User: A leucine on a helix of the target, a DsrE family protein from unclassified Allobranchiibius, lies against tyrosine and valine side chains of this antibody Fv. How do mutations affect the pairing?

Target: MRIPDDQDPSVVMHLPDQTTLAAGLLSATNMRRELGQETVIEIVVQGAAVRHLCNDSDLSSTIKKTLLHGCTVAACGNSLRAQNLDPQLLIDGINVVPSAVAYVAQRQWRGAAYVRL

Starting Fv: VH: EVQLVESGPSLVKPSQTLSLTCSVTGDSSTDNYWNWIRKFPGNKLEFMGYIVYDGYTRYKPSLKSRISITRDTSKNQYFLQLNSVTAEDTATYYCARGRLNASRRGFVFDYWGQGTSVTVSS VL: DIQMTQTTSSLSASLGDGITISCRASQDIDNLLNWYQQKPDGTVKLLIYYTSSLASGVPSRFSGSGSGTDYSLTISNLEQEDIATYFCQQRHGNTMTFGGGTKLEIK

Expert: That residue is Leu68. All structures and binding effects here are computed, not measured. Numbering is sequential along each chain; H: and L: mark the antibody's heavy and light chains, and target residues have no prefix.

User: H:Asp54 hydrogen-bonds to His69. What about H:Asp54 to Ser?

Expert: Computed binding goes down sharply, and no reliable pose emerges. Serine may be a poor substitute for the carboxylate facing histidine. The starting design remains the baseline.

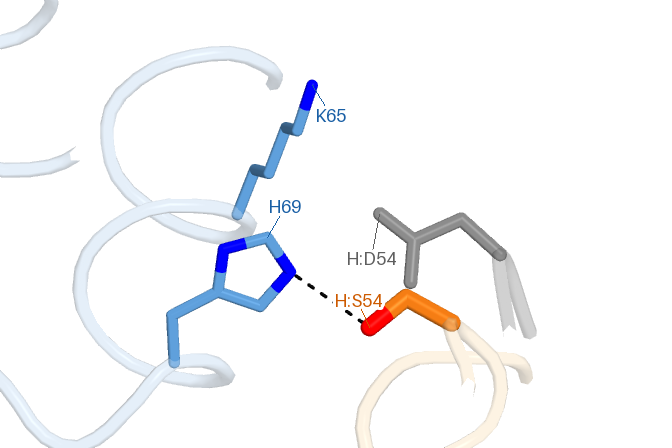
H:Asp54 to Ser near Lys65 and His69, with the old side chain gray, the new one orange and target residues blue. These views use one predicted model apiece and draw its polar contacts as dashes; the description keeps to bonds found in a majority of the models.

User: And H:Tyr33 to Arg, H:Arg58 to Thr and H:Ala102 to Pro? The tyrosine bonds to Leu67's backbone and touches Leu68, the arginine meets Gln37, and the alanine grazes Asp92.

Expert: This candidate is strongly favored by the calculation and becomes the baseline. H:Arg33 bonds to the backbones of both Leu67 and Leu68, plausibly suiting exposed carbonyls at the helix end. The pose shifts, pairing the CDR-H3 loop's backbone with Gly93 and H:Arg105 with Glu42. No single mutation can be credited.

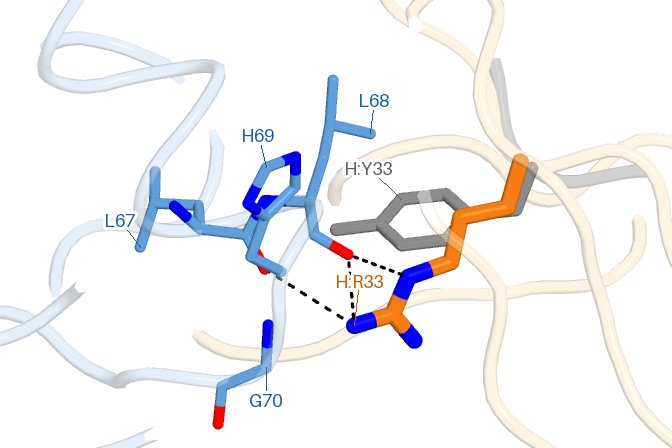
H:Tyr33 to Arg beside Leu67, Leu68, His69 and Gly70.

User: What of H:Asn101 to Ile with H:Ser103 to Asn? Their backbones bond to Gly93 and Asp92, respectively.

Expert: The modelled interaction gets stronger, and both carry forward. H:Ile101 keeps its bond, while H:Asn103 bonds to Pro87's backbone and pairs main chains with Val96. This anchoring may outweigh hydrogen bonds lost elsewhere.

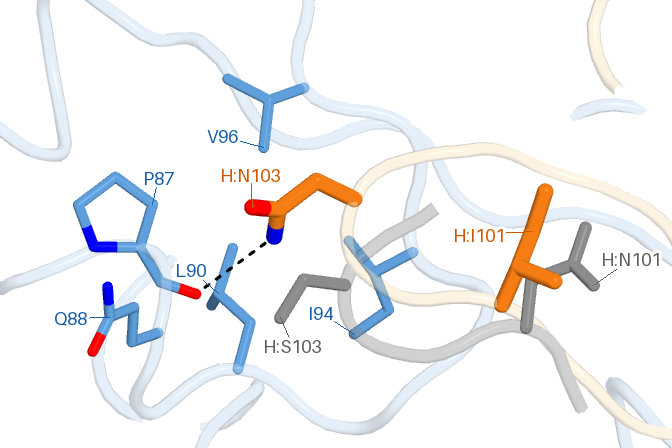
H:Asn101 to Ile and H:Ser103 to Asn, with Pro87, Ile94 and Val96.

User: Suppose H:Tyr56 to Leu accompanies H:Asn103 to Val? The tyrosine rests on His69 and bonds to its backbone; the asparagine holds Pro87 and Val96.

Expert: The pair is predicted to be severely deleterious, with no dependable pose, and is dropped. Both side chains lose hydrogen-bonding ability, so either could be responsible.

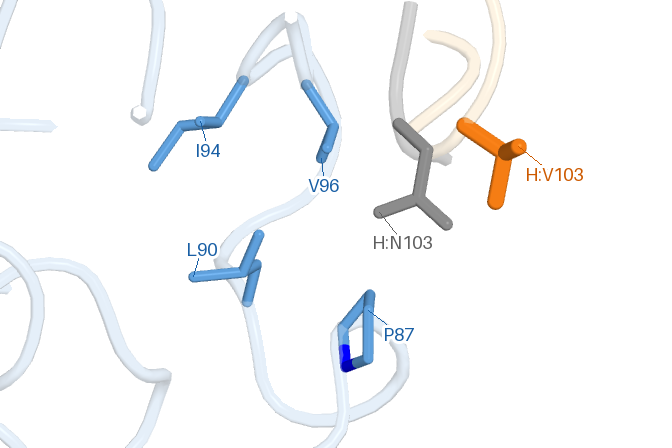
H:Asn103 to Val overlaid on the baseline pose, near Pro87 and Val96.

User: How about L:Asn94 to Leu and L:Met96 to Leu? The asparagine touches Arg32 and Gly70 and bonds to Gln37's backbone; the methionine has no lasting contact.

Expert: Computed binding goes down, so the baseline stays. L:Leu94 only brushes Glu38, L:Leu96 remains unengaged, and H:Asn103 releases Val96. Losing the amide's bond may contribute.

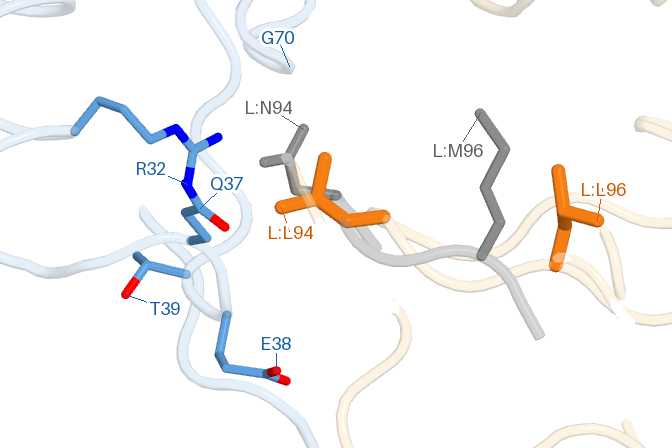
L:Asn94 to Leu and L:Met96 to Leu, with Arg32, Gln37 and Glu38.

User: Consider H:Tyr50 to Arg, H:Leu100 to Asp and H:Pro102 to Glu. The tyrosine bonds to Leu68's backbone, the leucine contacts Leu67, Asp92 and Gly93, and the proline meets Asp92.

Expert: This candidate is much less likely to bind, by the model, and is set aside. H:Arg50 hardly reaches Leu68, and H:Glu102 takes over the Gly93 bond while the Val96 pairing disappears. Asp92 may repel the added carboxylates.

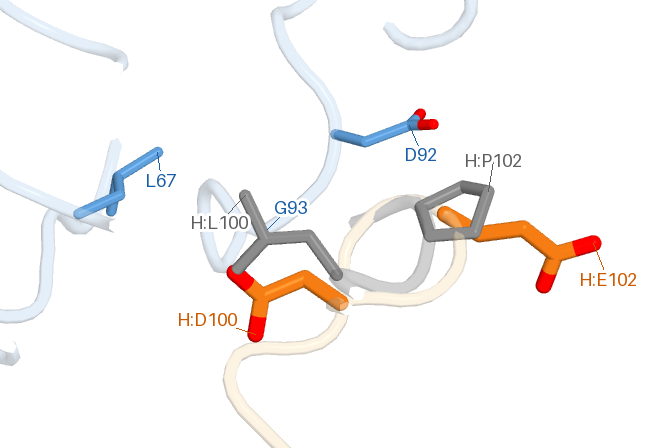
H:Leu100 to Asp and H:Pro102 to Glu near Leu67, Asp92 and Gly93.

User: And H:Leu100 to Pro alone, starting from those same contacts?

Expert: It is predicted to be beneficial and joins the baseline. Proline touches only Asp92, while H:Arg33 regains a bond to Leu67 and the light chain forms hydrogen bonds to Gln7. A stiffer loop may matter more than leucine's packing.

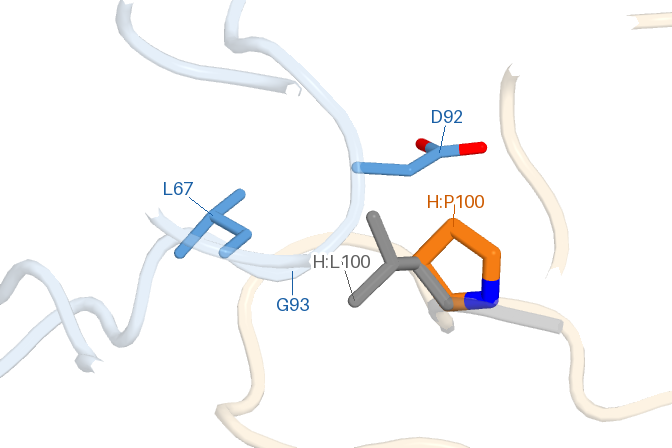
H:Leu100 to Pro beside Leu67, Asp92 and Gly93.

User: What about H:Arg33 to Phe with H:Asp54 to Thr? The arginine bonds to the Leu67 and Leu68 backbones, the aspartate to His69.

Expert: The calculation heavily disfavors them and finds no trustworthy pose, so neither is kept. Removing polar anchors at the helix end is a likely cause.

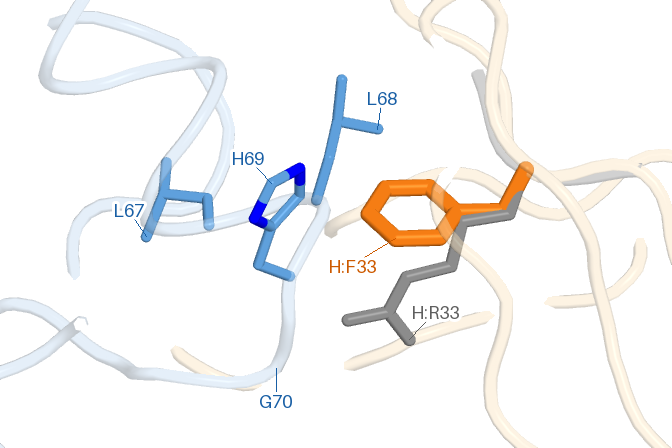
H:Arg33 to Phe overlaid on the baseline pose, near Leu67 and Leu68.

User: H:Tyr59 just grazes Gln37. What does H:Tyr59 to Val do?

Expert: It is predicted to be neutral, leaving the baseline unchanged. Valine bonds to Gln37 through its own backbone, suggesting the ring is dispensable.

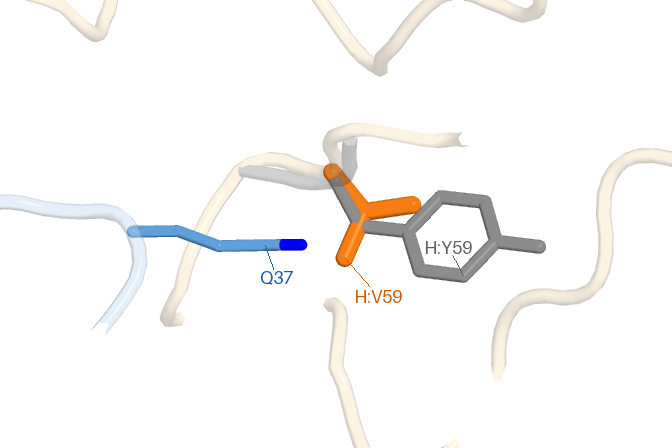
H:Tyr59 to Val beside Gln37.

User: And H:Tyr50 to Trp with H:Pro102 to His? The tyrosine bonds to Leu68's backbone, and the proline leans on Asp92.

Expert: The modelled interaction gets weaker, and the baseline stands. Tryptophan lies against Leu68 and His69 without that bond, and H:Tyr56 loses its own. Histidine bonds to Pro87 and Asp92, perhaps too little to offset those losses or proline's rigidity.

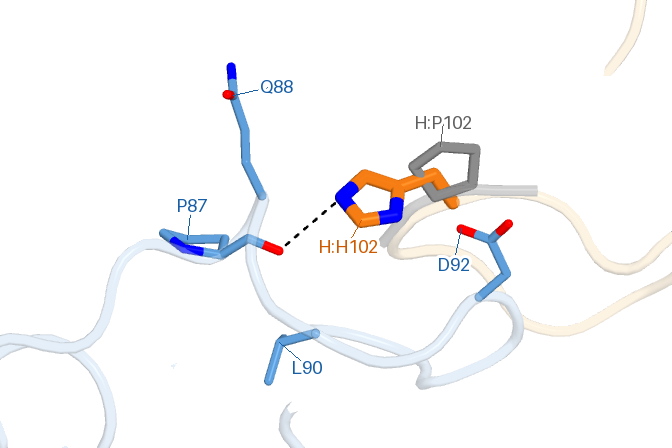
H:Pro102 to His near Pro87, Gln88 and Asp92.

User: Take H:Arg33 to Tyr with L:Asn94 to Leu. The arginine bonds to backbone at Leu67 and Leu68, the asparagine now at Gln37 and Thr39.

Expert: Computed binding falls steeply, no convincing pose appears, and both are discarded. The starting design docks with H:Tyr33, so the cause may be disturbing both sites together.

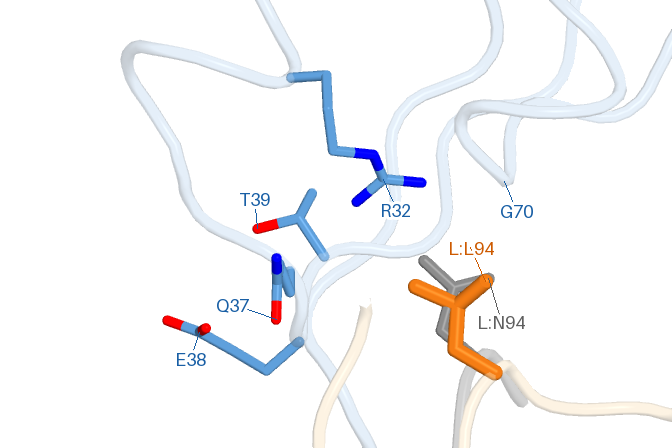
L:Asn94 to Leu near Gln37, Glu38 and Thr39.

User: What about L:Asp28 to Glu? The aspartate holds Arg110 through packing, a backbone hydrogen bond and a salt bridge.

Expert: Computed binding is essentially unchanged, and the baseline stays. Glutamate keeps everything but the salt bridge, which apparently adds little.

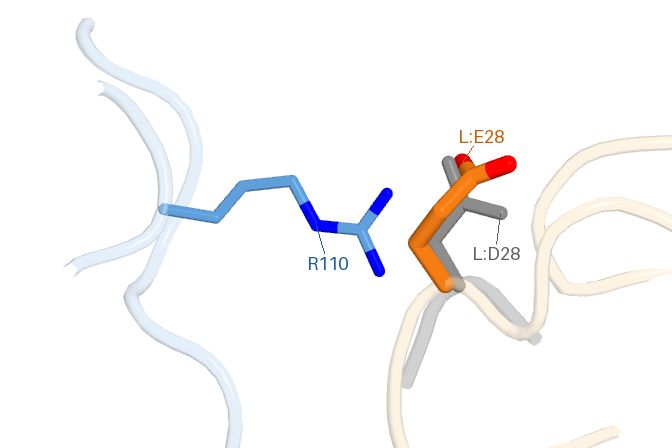
L:Asp28 to Glu beside Arg110.

User: How about H:Tyr59 to Asn, H:Arg105 to Ser and L:Asp28 to Tyr? The tyrosine skims Gln37, the arginine pairs with Glu42 and touches Thr72 and Asn95, and the aspartate holds Arg110.

Expert: This candidate is predicted to be neutral and is not adopted. H:Asn59 still skims Gln37, H:Ser105 retains the packing, and L:Tyr28 keeps the backbone bond while reaching Ile3. Both salt bridges seem expendable, though the new packing could mask a cost.

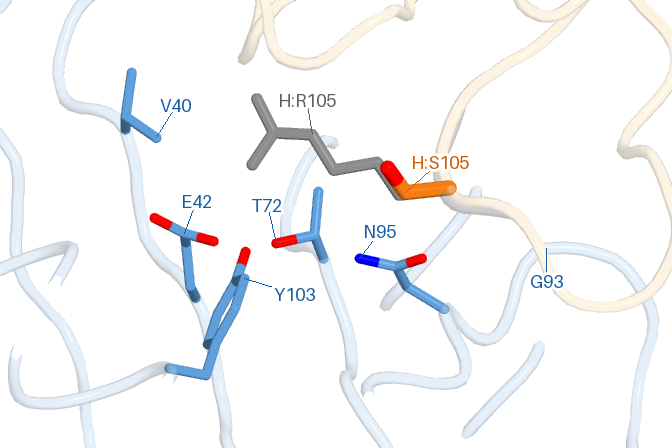
H:Arg105 to Ser near Glu42, Thr72 and Asn95.

User: And H:Arg33 to Phe, H:Pro100 to His and L:Asp30 to Gln? These positions currently bond to Leu67 and Leu68, touch Asp92 and form a salt bridge with Arg110, respectively.

Expert: The modelled interaction gets much weaker, so none is retained. In a shifted pose, phenylalanine merely touches Leu68, histidine meets Asp92 and Gly93, and glutamine disengages. H:Asp31 also releases Lys64, and H:Ile101 loses its Gly93 bond. The polar losses probably add up.

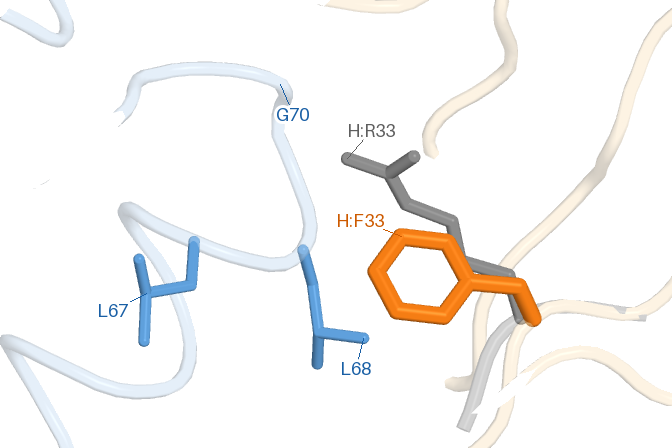
H:Arg33 to Phe beside Leu67, Leu68 and Gly70.

User: What does H:Tyr56 to Leu do alone, given that tyrosine touches His69 and bonds to its backbone?

Expert: Computed binding holds about level, and the baseline remains. Leucine keeps the packing without the bond. This points to H:Asn103 to Val as the likelier problem in the earlier pair, although the baseline differs.

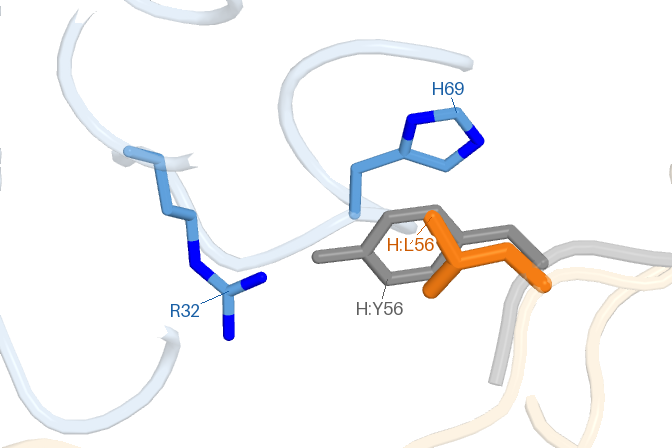
H:Tyr56 to Leu near Arg32 and His69.

User: Which design comes out best overall?

Expert: The one carrying H:Tyr33 to Arg, H:Arg58 to Thr, H:Leu100 to Pro, H:Asn101 to Ile, H:Ala102 to Pro and H:Ser103 to Asn. It is strongly favored over the start, with a confidently predicted interface.

Final Fv: VH: EVQLVESGPSLVKPSQTLSLTCSVTGDSSTDNRWNWIRKFPGNKLEFMGYIVYDGYTTYKPSLKSRISITRDTSKNQYFLQLNSVTAEDTATYYCARGRPIPNRRGFVFDYWGQGTSVTVSS VL: DIQMTQTTSSLSASLGDGITISCRASQDIDNLLNWYQQKPDGTVKLLIYYTSSLASGVPSRFSGSGSGTDYSLTISNLEQEDIATYFCQQRHGNTMTFGGGTKLEIK

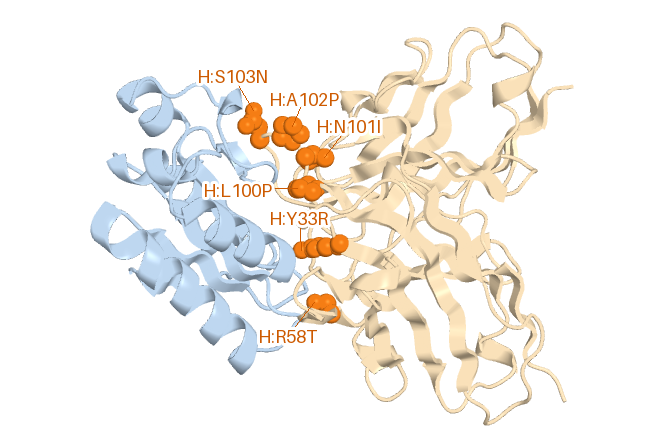
The final complex, with the target pale blue, the binder pale orange and side chains that differ from the start as orange spheres.

User: So what does this target want from a binder?

Expert: The predictions favor hydrogen bonds to its exposed backbone. Around Leu67 to His69, that means donors at H:Arg33 and H:Tyr50, alongside H:Asp54 facing the histidine and hydrophobic packing against Leu68. Along Asp92 to Val96, they favor a loop with prolines at H:100 and H:102, main-chain pairing, and H:Asn103 reaching Pro87. L:Asn94 supplies an amide for Gln37 and Thr39. Among these preferences, only H:Asp54 and H:Pro100 rest on single mutations; the others are inferred from combinations and contacts.

H:56, H:59 and L:28 appear tolerant, as may H:105. The calculation disfavors candidates that replace H:Asp54, put aromatics at H:33, exchange the anchoring asparagines for hydrophobic residues, or bring acids next to Asp92.